Side-chain changes in a minibinder for a Streptomyces DUF5753 domain-containing protein

The starting design is a 64-residue minibinder that lays two helices against a DUF5753 domain-containing protein from Streptomyces. All structures and outcomes here come from computation, and no affinity has been measured.

Target sequence: MFLDVAELEHHATFLREVVITHVPGLFQTPDYARAVFGYMGPELSLSELEPRVERRMRRKAALQGDGAAEYETVVHEFALRILVADRQVARAQPQEILRQIERGHTVRVIPIDVQGFAGASSAMMYVGGPLPRLDTVLRDSPHGTAFLDAESQLDRFRKLFRKVKKAALDPVPSRDLIHRIAKEL

Starting design: MSEIREEMQEKMAKVYKQYMQEYPEEAENDDDDVDDEEEFFASFMQQLQEVYKEYKKRREEAEQ

This is the structural model for those sequences.
């Protein structure tokens, strides 16, 4: 049975995400997502690229409508500063994040110059639902996406998330930093 | 916008490209896999912090 990220997210009641190298997928614009997929796969044709972008955009439904999952994300400042596309695409992405903050989603930013940060080596998302025994952690790395559901792996994420939140700014200073970065772009 | 910002972005892209190219292969032992990735990540973060520190210094000097 093939597991689909969007299907897991659809049944979630809460999502907790940590991203380091790229903006959270749930907040990516289509142009940003296209640039990221193209950067990672130099041989992708347009016919291979566009379905991946569409699939990513469909994930946003998890944050919309009645019963939408509660989403909290911690984003490293590097993800906001890396230039994955031309300047217009790169500038539009922080503006989209600011719009999502205005809609009530929680975003915290880990500053590049934070002392002693030992965060996640890869992007991770905890997908939580009404039946905790079915909770899943998604881990993205250069080796691919892993689906982790052992209790020890879930506990490892919970501890990690508390640790990265301590390294991150509170939501208001995080929004201010995102705004400042957007003006620099 | 400024030459200084573009240099920072280019240096960060180089650090990231090297990080992706040199990312440890999956270890056959799960315990080794976690330690290798954390150490490699810490080195990557340190390099990014040095690039950012230089950028801030140069930006502040240019604003005088």
């Amino acid at each position: 049975m093939f597991l689909d990220v969007a299907e897991l997210e659809h049944h979630a009641t809460f999502l907790r995400e940590v991203v380091i190298t790229h903006v959270p997928g749930l907040f990516q614009t289509p142009d940003y997502a296209r640039a990221v997929f193209g950067y990672m796969g130099p041989e992708l044709s347009l016919s291979e690229l566009e379905p991946r972008v569409e699939r990513r955009m469909r994930r946003k439904a998890a944050l919309q409508g009645d019963g939408a999952a509660e989403y909290e994300t911690v984003v490293h400042e590097f993800a906001l500063r890396i230039l994955v596309a031309d300047r217009q695409v790169a500038r539009a992405q922080p503006q989209e994040i600011l719009r999502q903050i205005e809609r009530g989603h929680t975003v915290r930013v880990i500053p590049i110059d934070v002392q002693g940060f030992a965060g996640a080596s890869s992007a991770m998302m905890y997908v939580g639902g009404p039946l905790p025994r079915l909770d899943t952690v998604l881990r993205d790395s250069p080796h691919g996406t892993a689906f982790l559901d052992a209790e020890s792996q879930l506990d490892r994420f919970r501890k990690l998330f508390r640790k990265v939140k301590k390294a991150a700014l509170d939501p208001v200073p995080s929004r201010d930093l995102i705004h400042r970065i957007a003006k620099e772009l | 916008m400024s030459e200084i910002r573009e240099e920072m972005q280019e240096k960060m892209a180089k650090v990231y490209k090297q990080y992706m190219q040199e990312y440890p292969e999956e270890a056959e032992n799960d315990d080794d896999d976690v330690d290798d990735e954390e150490e490699f990540f810490a080195s990557f973060m340190q390099q990014l912090q040095e690039v950012y520190k230089e950028y801030k210094k140069r930006r502040e000097e240019a604003e005088q």

On the binder's first helix, Met12 rests on target Phe78, Tyr16 sits among target Thr21, His22, Tyr39, Phe78 and Ile82, and Met20 lies against target Met40 and Pro142. On the second helix, Phe44 and Leu48 also meet target Phe78, while Tyr52 covers target Ile112 and Asp113. Every mutation below is in the binder, and each variant is built on and compared with the best design so far.

In the presence of Met12→Phe/Met20→Val/Leu48→Phe, predicted binding to the target is greatly diminished. Phe12 loses methionine's contact with target Phe78 and only grazes Arg81. The shorter Val20 gives up target Pro142 and hardly reaches Met40, while Phe48 stays on target Phe78. Lost nonpolar packing is a plausible cause, though the mutations cannot be judged separately.

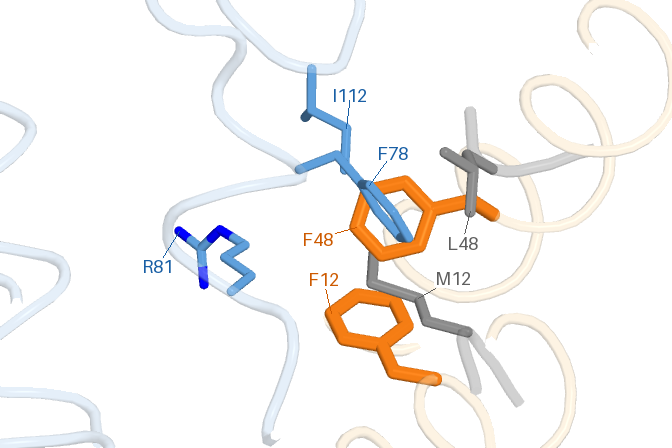
Met12→Phe and Leu48→Phe near target Phe78, Arg81 and Ile112, with old side chains in gray, new ones in orange and target residues in blue. These views use one predicted model apiece and draw its polar contacts as dashes; the text counts only contacts that most of the models share.

The Gln9→Met/Tyr52→Glu variant is predicted to bind the target worse. Met9 lies against target Leu83 just as glutamine does. Glu52 keeps target Ile112 but loses Asp113, and it brings a negative charge close to target Glu77. Repulsion and the missing ring probably both count against it.

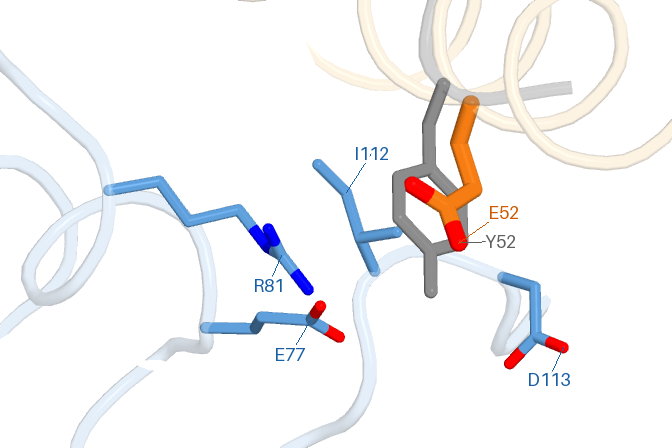
Tyr52→Glu beside target Glu77, Arg81, Ile112 and Asp113.

Tyr52→Phe improves predicted binding. Without the hydroxyl, the ring still covers target Ile112 and Asp113 and now meets Arg81 too, while binder Gln9 gains a hydrogen bond to that arginine's backbone. Since this is the only mutation, the site appears to prefer a less polar ring. This variant becomes the best design so far.

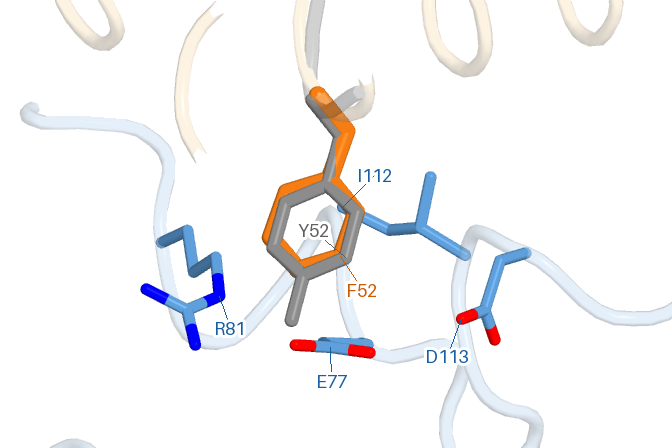
Tyr52→Phe with target Glu77, Arg81, Ile112 and Asp113.

With Tyr16→Leu/Pro24→Thr/Met45→Thr, modelled binding is diminished. Leu16 retains target Thr21, Tyr39 and Ile82 but no longer reaches His22 or Phe78. Thr24 lacks the backbone hydrogen bond that proline makes to target His143, and Thr45 trades target His76 for Phe78 and Phe117. Leucine may be too small to fill the broad site at position 16, although the other mutations could contribute.

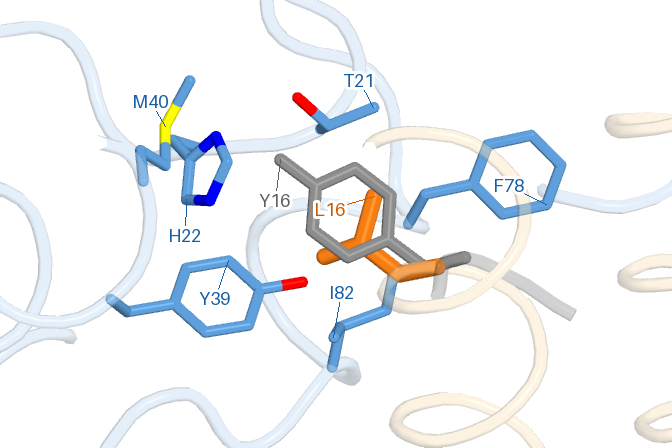
Tyr16→Leu among target Thr21, His22, Tyr39, Met40, Phe78 and Ile82.

The Gln49→Asn variant is expected to bind less well. Glutamine lies against target Ile112 and hydrogen-bonds to the backbone of both Ile112 and Val114. Asparagine, one methylene shorter, keeps only the bond to Ile112, and binder Gln9 loses its bond to target Arg81. With the amide group unchanged, the likely problem is reach.

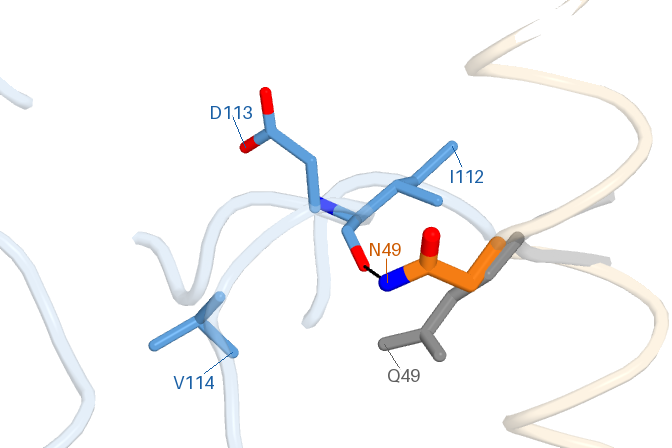
Gln49→Asn next to target Ile112, Asp113 and Val114.

Phe44→Tyr/Phe52→Trp strengthens predicted binding. Tyr44 leaves target Phe78 and only brushes Thr21 and Ile82, while Trp52 holds target Arg81 and Ile112 but releases Asp113. The binder also shifts on the target. Its Gln9 now hydrogen-bonds to target Arg87 and the Glu184 backbone, its Met12 reaches target Ile82, and its Arg5 no longer sits near the like charge of target Arg87. The gain may come from this new seating, since neither mutated residue adds much contact. Both mutations are carried forward.

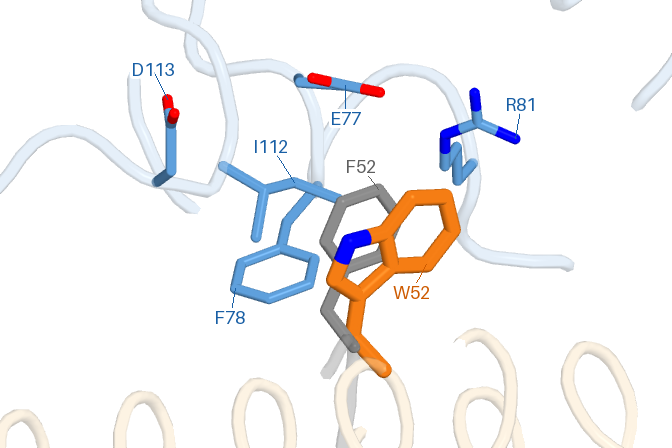
Phe52→Trp with target Glu77, Phe78, Arg81, Ile112 and Asp113.

In the presence of Gln9→Phe/Leu48→Met, predicted binding appears about the same. Phe9 gives up glutamine's hydrogen bonds and instead spreads over target Arg81, Leu83, Glu184 and Leu185. Met48 meets target Phe78 and Ile82, as leucine does. Added packing may make up for the lost polar contacts. Neither mutation is kept.

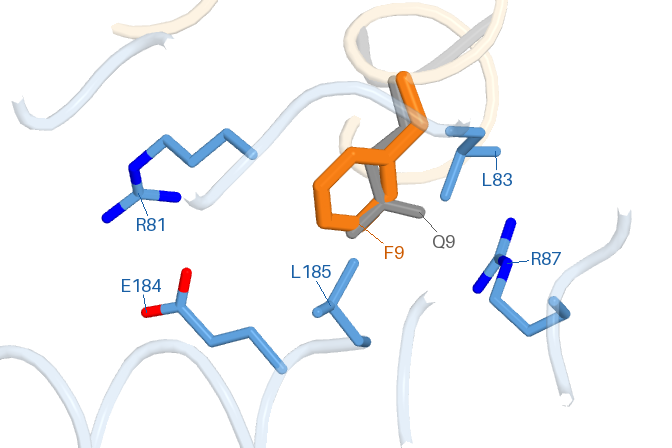
Gln9→Phe among target Arg81, Leu83, Arg87, Glu184 and Leu185.

The Met20→Leu/Glu25→Asp/Leu48→Met variant is predicted to bind far worse. Leu20 keeps target Tyr39 and Pro142 but swaps His22 for Met40. Residue 25 only skims target His143 in either form, and Met48 keeps leucine's partners. Because Met48 is tolerated in the previous variant, suspicion falls on position 20, where a branched side chain may fit less well than flexible methionine. The contacts alone do not explain so large a drop.

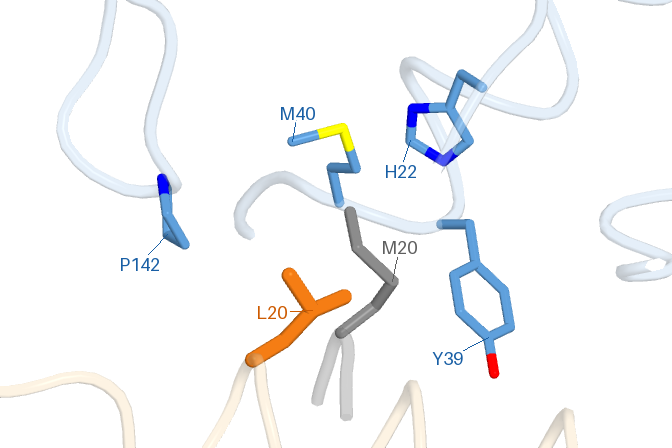
Met20→Leu near target His22, Tyr39, Met40 and Pro142.

Glu26→Asp/Phe-derived Tyr44→Ile/Leu48→Tyr sharply weakens modelled binding. Asp26 loses glutamate's contact with target His143, and Ile44 loses even the light touch of tyrosine on target Thr21 and Ile82. Tyr48 still meets target Phe78 and Ile82. Both variants with a ring at position 48 fare very poorly, which suggests limited room there, but each carries other mutations.

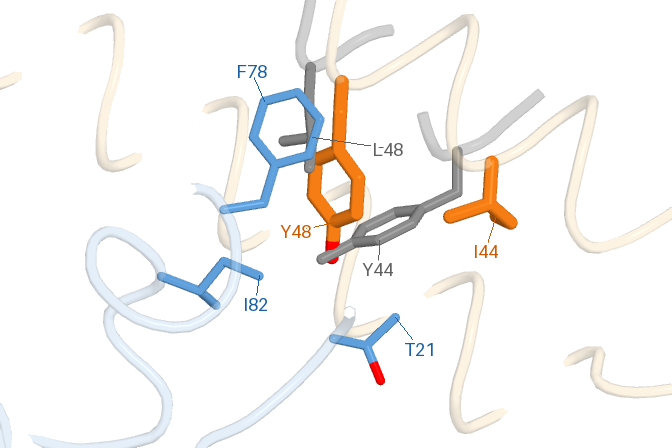
Leu48→Tyr and Tyr44→Ile beside target Thr21, Phe78 and Ile82.

With Gln9→Ser/Tyr19→His/Trp52→Asp, computed binding is much diminished. Ser9 stays on target Leu83 but forms neither of glutamine's hydrogen bonds, and His19 grazes target Thr21 as tyrosine does. Asp52 loses target Arg81 and puts a small charged group against Phe78 and Ile112. Together with the Glu52 result, this suggests that an acid is a poor substitute for a ring on this greasy patch.

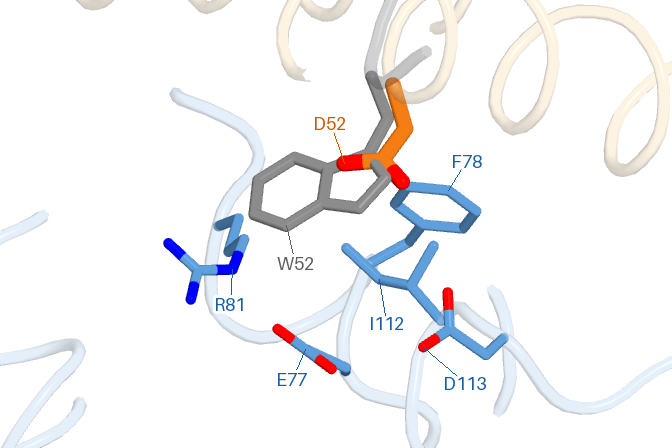
Trp52→Asp with target Glu77, Phe78, Arg81, Ile112 and Asp113.

The Lys17→Arg/Pro24→Val/Phe41→Leu variant is predicted to bind the target better. Arg17 keeps lysine's contact with target Tyr39, and Leu41 keeps phenylalanine's contacts with target Ile20 and Ser121. Val24 exchanges a backbone hydrogen bond to target His143 for packing against Met40. Nearby, binder Met20 also reaches target Met40, and binder Tyr23 hydrogen-bonds to the backbone of target Ser141. Better cover of Met40 is a reasonable explanation, but no single mutation can take the credit. All three enter the best design so far.

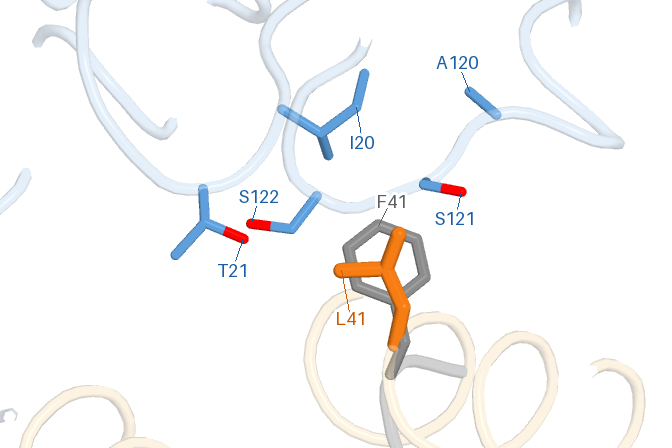
Phe41→Leu near target Ile20, Thr21, Ala120, Ser121 and Ser122.

Arg5→Glu/Leu41→Ile/Tyr44→Lys weakens predicted binding. Glu5 loses arginine's packing and backbone hydrogen bond with target Glu184. Ile41 moves off target Ile20 toward Ala120 and Ser122, and Lys44 finds no lasting partner. Binder Gln9 also loses its hydrogen bonds, and the salt bridge from binder Glu10 to target Arg87 disappears. The loss of this polar network probably contributes.

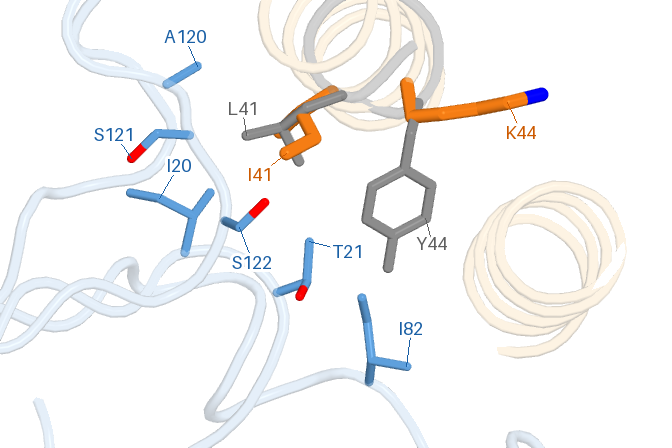
Leu41→Ile and Tyr44→Lys with target Ile20, Thr21, Ile82, Ala120, Ser121 and Ser122.

In the presence of Tyr23→Trp/Glu28→Asp/Gln49→Met, modelled binding is essentially unaffected. Trp23 remains on target Ser141 and Pro142 and gains Ser122, but loses Met40 and the hydrogen bond to Ser141. Residue 28 has no stable contact either way. Met49 replaces glutamine's contact with target Phe78 and its bond to the Ile112 backbone with packing on Ile112. Its length may let it compensate where asparagine cannot. The variant is not adopted.

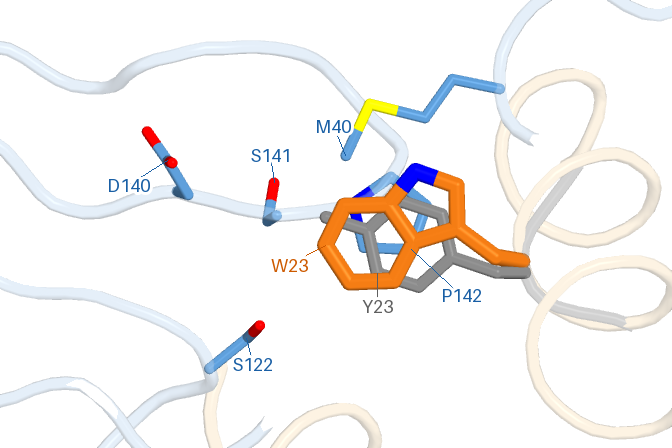
Tyr23→Trp beside target Met40, Ser122, Asp140, Ser141 and Pro142.

The Glu28→Asp variant is expected to bind about as well. Neither acid makes a lasting contact with the target, so shortening the side chain while keeping its charge has little to disturb. Glu28 stays.

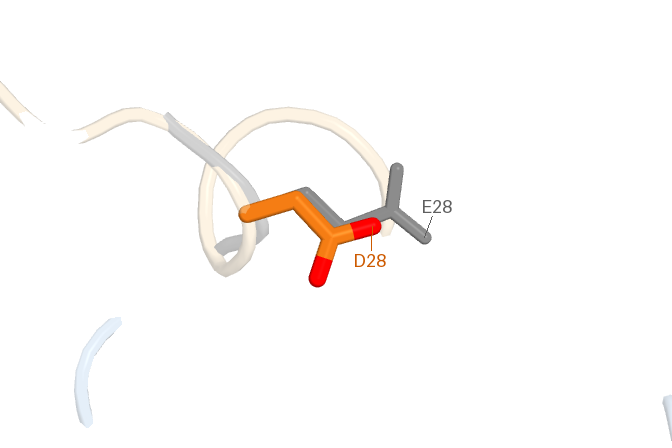
Glu28→Asp, with no target residue near enough to be drawn.

Val34→Glu/Gln49→Met has little effect on predicted binding. Valine only brushes target Arg139, whereas Glu34 lies against it and forms salt bridges with both Arg139 and target Arg156. Met49 again trades its predecessor's contacts for packing on target Ile112. The salt bridges bring no net gain, perhaps because these charges are already well served by water. Neither mutation is retained.

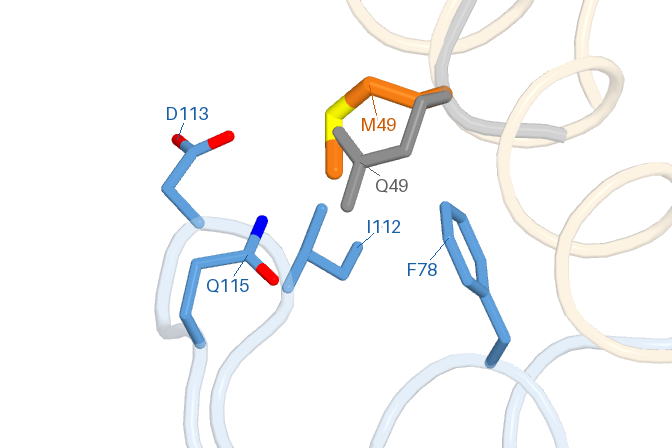
Gln49→Met near target Phe78, Ile112, Asp113 and Gln115.

The best design overall carries Lys17→Arg/Pro24→Val/Phe41→Leu/Phe44→Tyr/Tyr52→Trp. It is predicted to bind far better than the starting design, and its interface is modelled with confidence.

Final design: MSEIREEMQEKMAKVYRQYMQEYVEEAENDDDDVDDEEEFLASYMQQLQEVWKEYKKRREEAEQ

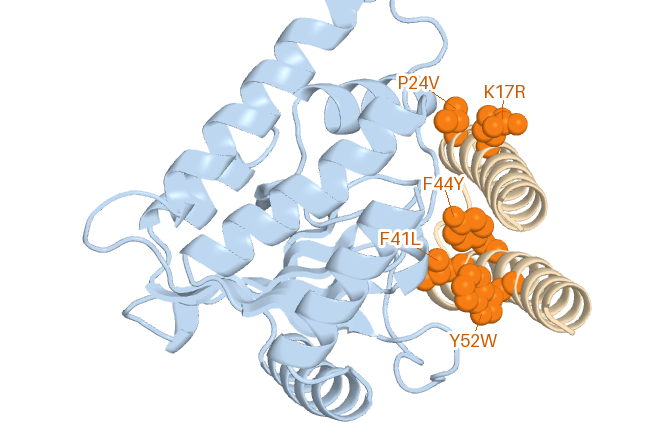
The whole final complex, with the target in pale blue, the binder in pale orange and side chains that differ from the start as orange spheres.

The predictions favor a binder that covers the target's Phe78, Ile82 and Ile112 with nonpolar side chains: methionine at 12 and 45, leucine or methionine at 48, and phenylalanine or tryptophan at 52. Around target His22, Tyr39 and Met40, they favor tyrosine at 16 and methionine at 20, with Arg17 and Val24 alongside. Leu41 on target Ile20 and Tyr44 also belong to the preferred combination, though neither is tested alone. Position 49 suits a long side chain, glutamine or methionine. Near target Arg87 and Glu184, the models favor Arg5 with either a hydrogen-bonding glutamine or a broadly packing phenylalanine at 9.

They argue against asparagine at 49 and, less directly because the evidence comes from combined mutations, against acids at 52, rings at 48, branched replacements for Met20 and a smaller residue at 16. Added salt bridges from position 34 and a shorter acid at 28 show no predicted benefit.